# Mutating an antibody Fv against a heavy-metal-associated domain

The target was a heavy-metal-associated domain-containing protein from Bacteriovoracaceae.

Target sequence: MNKMVLVLSLIFSQSIFAAGKIDITVKGMVCSFCSQGITKKFKEEGVKDVKVDLTNHLVSLELADNQKLDNARIETILKDSGYGVEKIEIK

Starting heavy (HC) and light (LC) chains, each numbered sequentially: VH: QVQLQESGPGLVKPSETLSLTCTVSGGSVSGYALSWIRQPPGKGLEWIGYIHNSRKIEYNPSLKSRVTISVDTAKNQFSLNLNSVTAADTAVYYCARAGEDSDEPEDEEVGMAVWGQGTPVTVSS VL: DIVMTQSPLSLPVTPGEPASMSCRSSQSVLDSNGYLLLDWYLQKPGQSPQLLIYLASNRASGVSDRFSGSGSGTNFTLKISRVEAEDVGVYYCMQGIGYILTFGPGTKVDIK

Modelled complex:
């Protein structure tokens, strides 16, 4: 007497996109008047807030809720603006 | 030490195109804002425009219809073309680069830190 | 369009004495990050301009501590604590708000 028991495991996958903070150390941030464009481009990408620190060559992003912004996209945005990326840190 | 040097013809006929090249040595054009500035005889400085890595370009609105700035990264040069010149375009033309090269990023200055020697251009028939 | 003015246009000075000059913009040069996008340049006779002060108050590398910049919003001052003969030249302010660079008309500093 063979009983075959089929067990269906429902795996609830919850994709939670938390609002994140990203710090980018930027190469070539020596042009105070050029850096105004960084804020515009990341705002157009839909980020919640952008801060540029010229002294530390740092761009700080606050992402919108459920926003994805991966490193490749960040590098493309900055490269298209004429900036290199030294380091990207997810906070 | 970063050095910039303007080159091009010193005399241009009215209605023709003024073409200048700035050669960068001891440093790079890549990653910096590269500017052209001019100074008519006995007058002040006038910004013409800048280019940042071939993708961010801004021009003085009074010149925008006649000016083109471009970069040649392979030659480490950037260029100015000013179309349809008149006697009013007679000036010394400067190239400049924002920032200086540094191994210490926190020591880098913001602003047009490096200038060429300037090249006089006369527009005359 | 932002209009830049400088005062005085001609500034006779005596070596060893302090000197001061001003720059005004028709609109604020304060950016969204709190930076004052105002630079000072010196053009000595027969020379190219050189950067003196960036972001209103920071001395460029190699610039004597006799030079200082200050100001806020639309009003800016460049001071020389003790004038030297090599300070002769034309001092230009320059603003960079809104991606358009505008030089002021210059203050010509001459020895009396």
């Amino acid at each position: 007497m063979n009983k075959m028991v089929l067990v269906l495991s429902l795996i609830f996958s919850q994709s939670i996109f938390a609002a994140g903070k990203i710090d980018i150390t930027v190469k070539g941030m020596v042009c105070s008047f050029c850096s105004q464009g960084i804020t515009k481009k990341f705002k157009e990408e839909g980020v919640k807030d952008v801060k540029v620190d010229l002294t530390n060559h740092l761009v700080s992003l606050e992402l919108a809720d459920n926003q994805k912004l991966d490193n490749a996209r960040i590098e493309t945005i900055l490269k298209d603006s004429g900036y290199g990326v030294e380091k990207i840190e997810i906070k | 030490q970063v050095q910039l040097q303007e080159s091009g013809p010193g005399l241009v006929k009215p209605s023709e195109t003024l073409s200048l090249t700035c050669t960068v040595s001891g440093g790079s054009v890549s990653g910096y804002a590269l500017s052209w500035i001019r100074q008519p005889p006995g007058k002040g400085l006038e910004w013409i425009g800048y280019i940042h890595n071939s993708r961010k370009i801004e021009y003085n609105p009074s010149l925008k219809s006649r000016v083109t700035i471009s970069v040649d990264t392979a030659k480490n040069q950037f260029s100015l073309n000013l179309n349809s010149v008149t006697a009013a375009d007679t000036a010394v033309y400067y190239c400049a680069r924002a920032g200086e090269d540094s191994d210490e990023p926190e020591d880098e200055e913001v602003g047009m830190a490096v200038w060429g020697q300037g090249t006089p251009v006369t527009v005359s028939s | 369009d932002i209009v830049m003015t400088q005062s005085p246009l001609s500034l006779p000075v005596t070596p060893g004495e302090p000197a001061s000059m001003s720059c005004r913009s028709s609109q604020s040069v304060l950016d969204s990050n709190g930076y004052l996008l105002l630079d000072w340049y010196l053009q000595k006779p027969g020379q190219s301009p050189q950067l003196l002060i960036y972001l209103a108050s920071n001395r460029a590398s190699g610039v004597s501590d006799r030079f200082s910049g200050s100001g806020s919003g639309t009003n800016f001052t460049l001071k020389i604590s003790r004038v030297e003969a090599e300070d002769v030249g034309v001092y230009y302010c320059m603003q960079g708000i809104g991606y358009i660079l505008t030089f002021g008309p210059g203050t010509k500093v001459d020895i009396k």

Every structure and binding outcome here was predicted, and nothing was measured.

## Trial 1: HC A33L

With HC A33L, predicted binding went up. In CDR-H1, alanine had reached only target C31, whereas leucine also met F33 and C34. The larger nonpolar side chain probably filled this hydrophobic patch better, outweighing a lost backbone hydrogen bond to target V30. This variant became the incumbent.

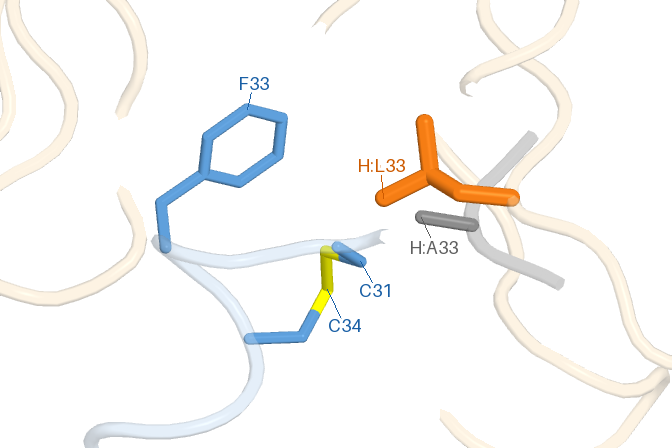
HC A33L beside target C31, F33 and C34, with the old side chain gray, the new one orange and target residues blue. Here and below, any dashes link polar atoms that lie close in one sampled model; the discussion ignores those that don't recur across predictions.

## Trial 2: HC N53S/LC N33G

The HC N53S/LC N33G variant showed greatly reduced predicted binding. HC N53 had hydrogen-bonded to the backbone of target G82, and LC N33 to target T39 and the V52 backbone. Both replacements seemed too short to reach those partners, though their separate costs were unknown.

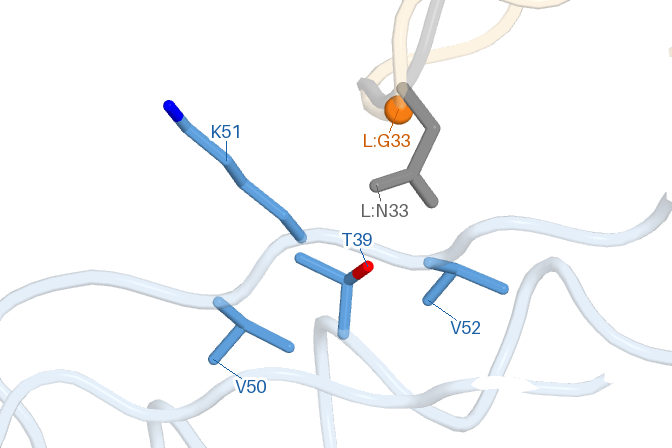
LC N33G beside target T39, K51 and V52.

## Trial 3: LC Y35F/L101G

With LC Y35F/L101G applied, modelled binding was reduced. Removing the tyrosine hydroxyl erased a hydrogen bond to the target L54 backbone, and the ring settled against target D53 and T55. Glycine gave up leucine's packing against target F33. Either loss could have mattered.

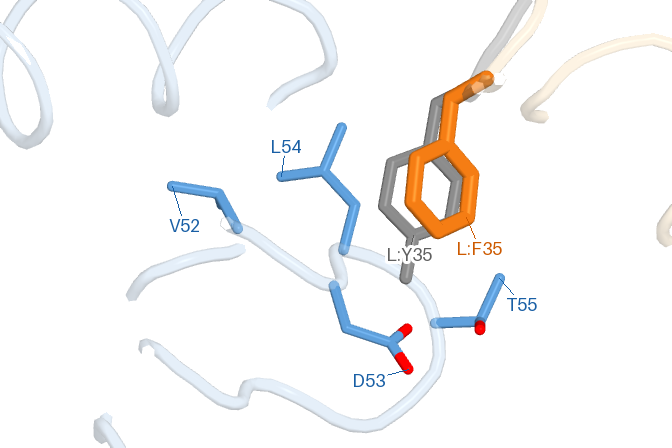
LC Y35F near target D53, L54 and T55, with the old binder overlaid on the new pose.

## Trial 4: HC H52L/LC M94W

Given HC H52L/LC M94W, the variant was expected to fall short of the incumbent. Histidine in CDR-H2 had touched target C34, G82 and Y83, while leucine kept only Y83. Tryptophan gained contact with target F33, but this apparently did not compensate.

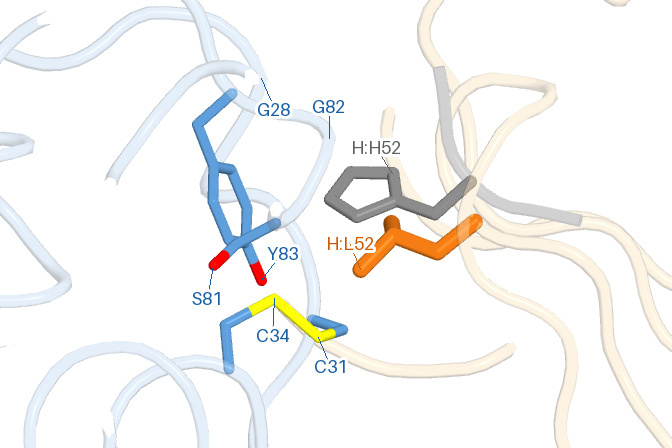
HC H52L beside target C34, G82 and Y83.

## Trial 5: HC V110D/LC Y99M

Under HC V110D/LC Y99M, interaction with the target was predicted to be favored. In CDR-H3, valine had rested against target V30 and S32; aspartate hydrogen-bonded to both the backbone and side chain of that serine, a plausible match for a short carboxylate. Methionine kept tyrosine's packing against target Q36 and G37 but lost a hydrogen bond. Neither mutation could be credited alone, and both were carried forward.

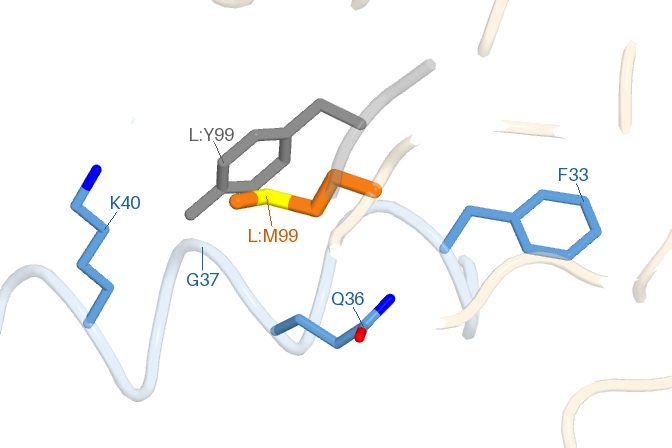
LC Y99M beside target Q36, G37 and K40.

## Trial 6: LC N33Q/I97T

With LC N33Q/I97T, predicted binding went down sharply. Glutamine kept asparagine's hydrogen bond to target V52 and added others to T39 and V50, while LC position 97 stayed peripheral. Contacts with target K51 and D80 were lost elsewhere, but the contacts did not readily explain so large a drop.

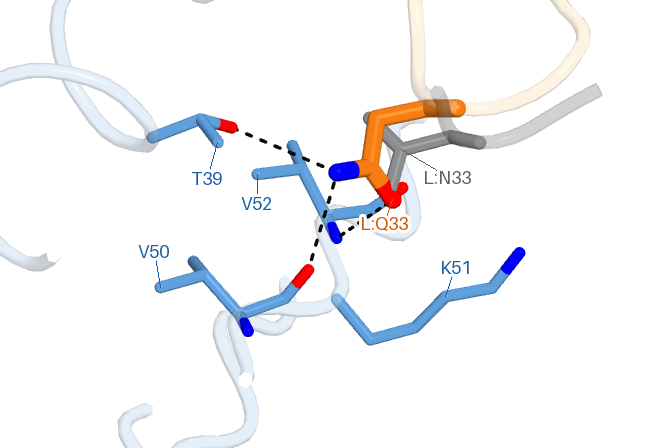
LC N33Q beside target T39, V50 and V52.

## Trial 7: HC A98V/LC M99F

The HC A98V/LC M99F variant showed improved predicted binding. Alanine in CDR-H3 had only grazed the target, whereas valine pressed against target C31 and F33. Phenylalanine in CDR-L3 kept methionine's contacts and added target K40. Fuller nonpolar packing probably helped, and both mutations joined the incumbent.

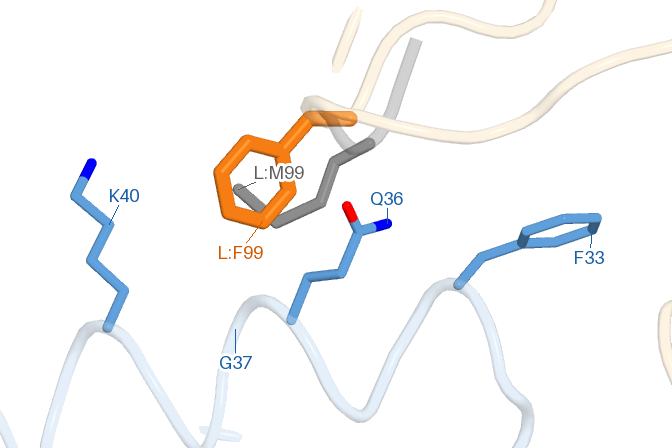
LC M99F beside target Q36, G37 and K40.

## Trial 8: HC V98A/D110Y

With HC V98A/D110Y applied, computed binding was reduced. Alanine surrendered valine's packing against target C31 and F33. Tyrosine reached target V30 and L54 but lacked aspartate's hydrogen bond to the target S32 side chain. The salt bridge between HC R55 and target D80 also disappeared, leaving several possible causes.

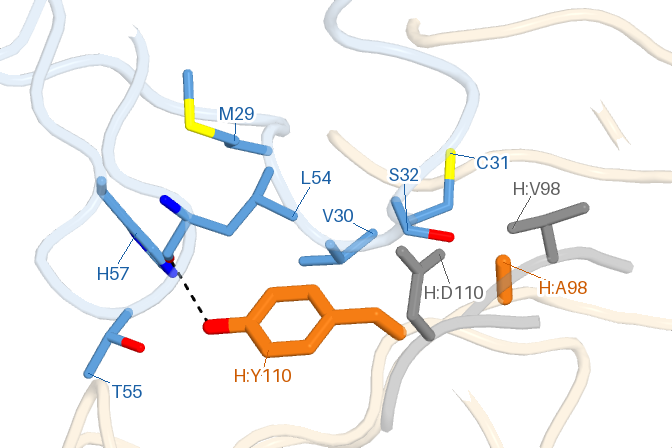
HC V98A/D110Y near target V30, C31, S32 and L54.

## Trial 9: HC G99Q/LC L37N

Given HC G99Q/LC L37N, the variant was expected to fall far short of the incumbent. Glutamine, like glycine, hardly met the target. Asparagine exchanged leucine's packing against target Q36 for hydrogen bonds to target S32, F33 and Q36. Burying a polar group or losing glycine's flexibility might have been costly, but the contacts left this unresolved.

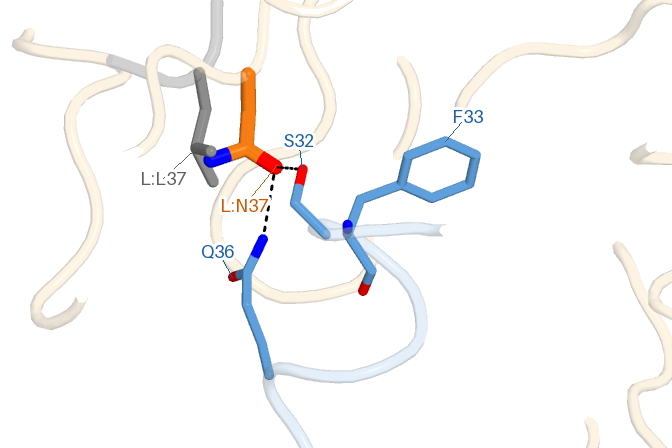
LC L37N beside target S32, F33 and Q36.

## Trial 10: LC G96A/G98S

With LC G96A/G98S, predicted binding went down. Both CDR-L3 glycines had hydrogen-bonded to target Q36 through their backbones. Alanine kept its bond and gained contact with target F33, but serine's bond was gone, and LC F99 left target K40. The added side chains may have disturbed the loop's shape.

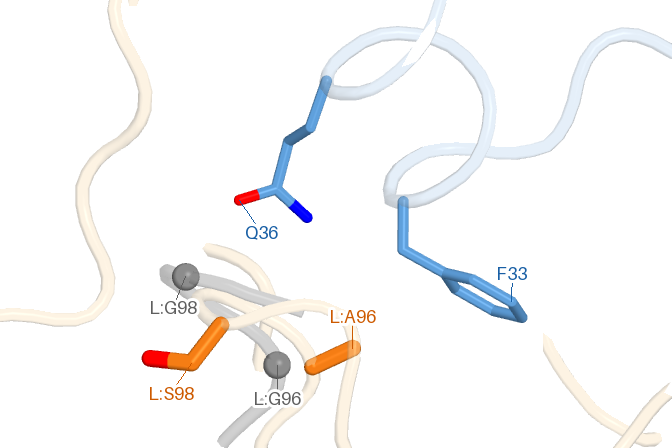
LC G96A/G98S beside target F33 and Q36.

## Trial 11: HC H52Y/LC L37Y

Under HC H52Y/LC L37Y, interaction was predicted to be strongly disfavored. HC Y52 touched target C34 but lost histidine's hydrogen bond to S81 and its packing against G82 and Y83. LC Y37 kept contact with target Q36 and added hydrogen bonds to S32 and S35. Two bulky rings may have been difficult to accommodate.

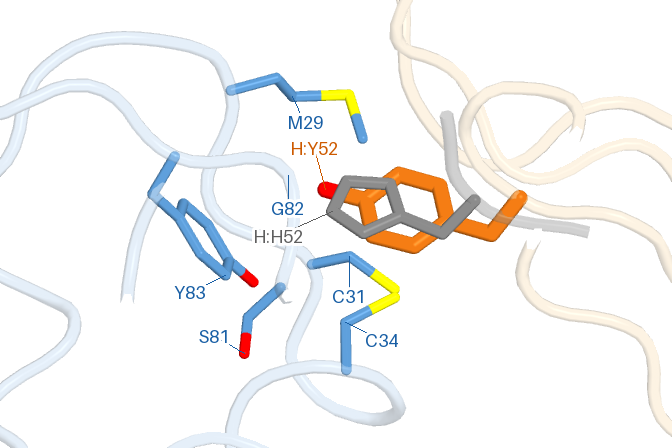
HC H52Y near target C34, S81, G82 and Y83.

## Trial 12: HC R55Y/LC S32G

The HC R55Y/LC S32G variant showed reduced modelled binding. Tyrosine stayed against target D80 and hydrogen-bonded to the K79 backbone, but a neutral ring could not replace arginine's salt bridge. Glycine lost serine's backbone hydrogen bond to target K51. Either missing polar link might have contributed.

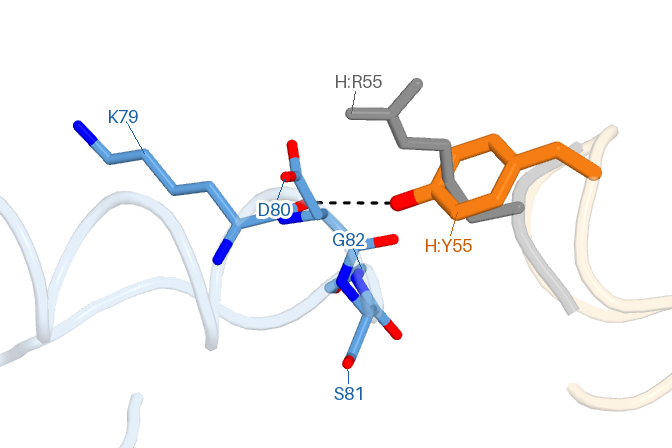
HC R55Y beside target K79 and D80.

## Trial 13: HC D110Y

With HC D110Y applied alone, predicted binding was reduced. Tyrosine traded both of aspartate's hydrogen bonds to target S32 for packing against V30 and L54 and a bond to the L54 backbone. Since HC V98 remained, this suggested that a compact hydrogen-bond acceptor suited the site better than a large ring.

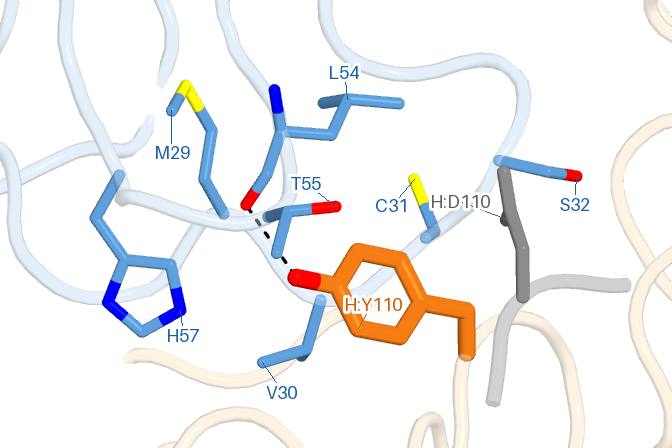
HC D110Y near target V30, S32 and L54.

## Trial 14: HC L33Q

Given HC L33Q, the variant was expected to bind far more weakly than the incumbent. Glutamine kept contact with target C31 but lost F33 and C34. Together with the earlier alanine, this suggested that the position needed both reach and nonpolar character.

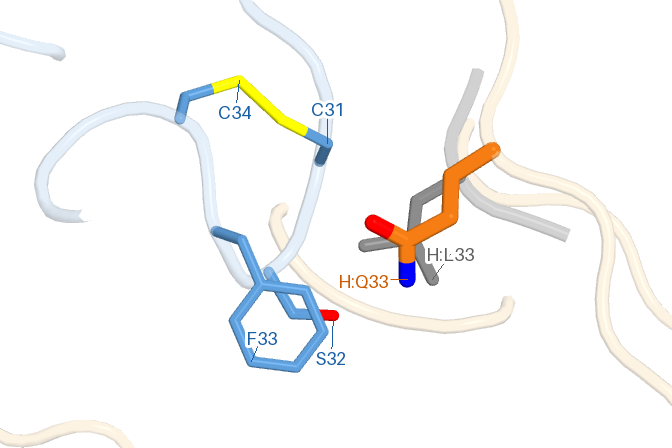
HC L33Q beside target C31, F33 and C34.

## Trial 15: HC E108W/LC Y35F

Under HC E108W/LC Y35F, modelled interaction was heavily disfavored. Tryptophan gained contact with target L54 but lost glutamate's hydrogen bond to target H57. Phenylalanine again forfeited the bond to the target L54 backbone. Extra nonpolar contact appeared to be a poor exchange for these polar links.

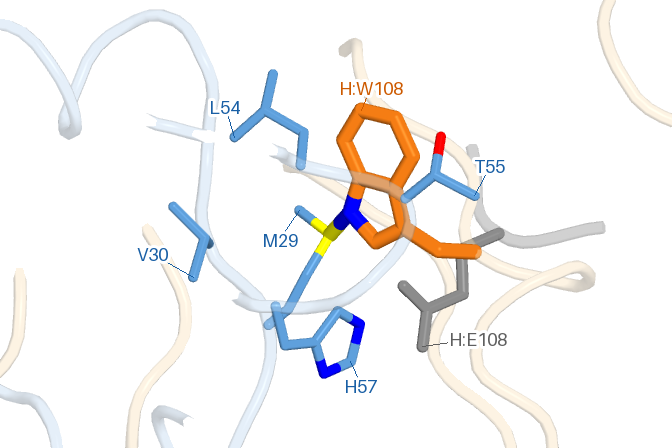
HC E108W near target M29, L54 and H57.

## Trial 16: HC N53F/LC G96I

With HC N53F/LC G96I, predicted binding went down. Phenylalanine spread across target C34, G82 and Y83 but lost asparagine's hydrogen bond to G82. Isoleucine kept the backbone bond to target Q36 and added contact with F33. Meanwhile HC L33 lost target C31 and C34, so the added bulk may have displaced useful packing.

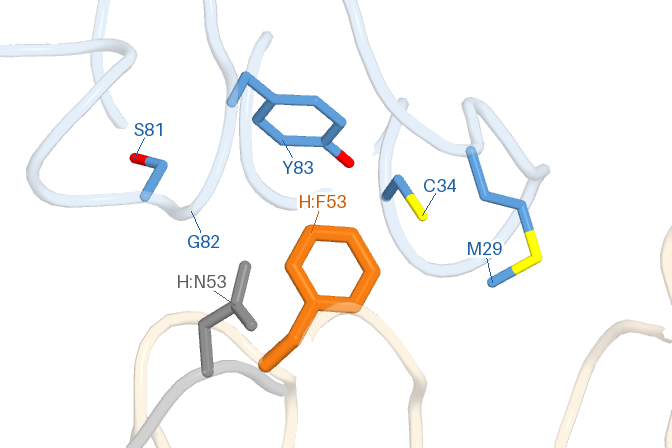
HC N53F beside target C34, G82 and Y83.

## Trial 17: LC F99M

The LC F99M variant showed essentially unchanged predicted binding, and the incumbent stayed. Methionine retained contact with target Q36 and G37 but lost K40, which therefore seemed dispensable. This reversal also pointed to HC A98V as the likely source of the gain in trial 7.

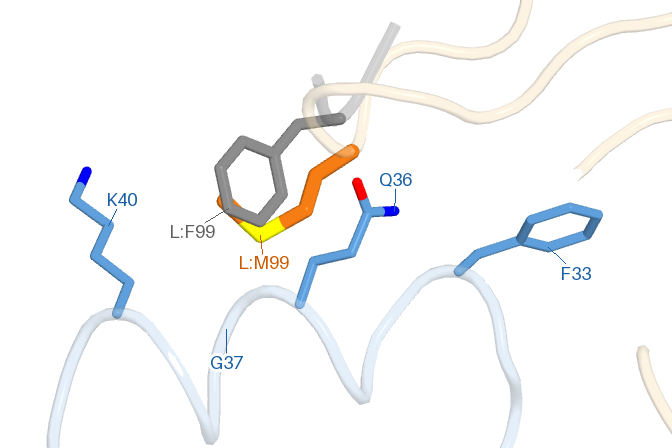
LC F99M beside target Q36, G37 and K40.

## The final design

The best design, from trial 7, carried HC A33L/A98V/V110D and LC Y99F. Its predicted binding was far better than the starting antibody's, and its interface was modelled with confidence.

Final sequence: VH: QVQLQESGPGLVKPSETLSLTCTVSGGSVSGYLLSWIRQPPGKGLEWIGYIHNSRKIEYNPSLKSRVTISVDTAKNQFSLNLNSVTAADTAVYYCARVGEDSDEPEDEEDGMAVWGQGTPVTVSS VL: DIVMTQSPLSLPVTPGEPASMSCRSSQSVLDSNGYLLLDWYLQKPGQSPQLLIYLASNRASGVSDRFSGSGSGTNFTLKISRVEAEDVGVYYCMQGIGFILTFGPGTKVDIK

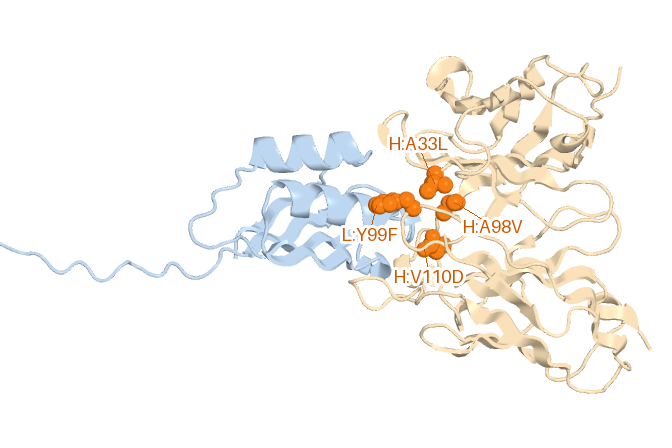
The final complex, with the target pale blue, the binder pale orange and side chains changed from the start as orange spheres.

## What this target wants

The predictions favored medium-sized nonpolar side chains against target C31, F33 and C34: leucine at HC 33 most clearly, and probably valine at HC 98. At HC 110, they preferred aspartate, hydrogen-bonded to target S32, over tyrosine. LC 99 accepted methionine or phenylalanine about equally.

Around this core, they favored keeping the polar contacts: HC H52 and N53 with the target S81–G82 backbone, HC R55 with target D80, HC E108 with target H57, and LC N33 and Y35 with the target V52 and L54 backbones. They also favored retaining LC L37, G96 and G98 around target Q36, and LC L101 against target F33. These positions were changed only in pairs, so their individual importance remained uncertain.

The changes to avoid were a polar replacement like glutamine at HC 33 and, more tentatively, shortening the hydrogen-bonding residues or swapping them for bulky rings. Additional hydrogen bonds alone did not ensure better predicted binding.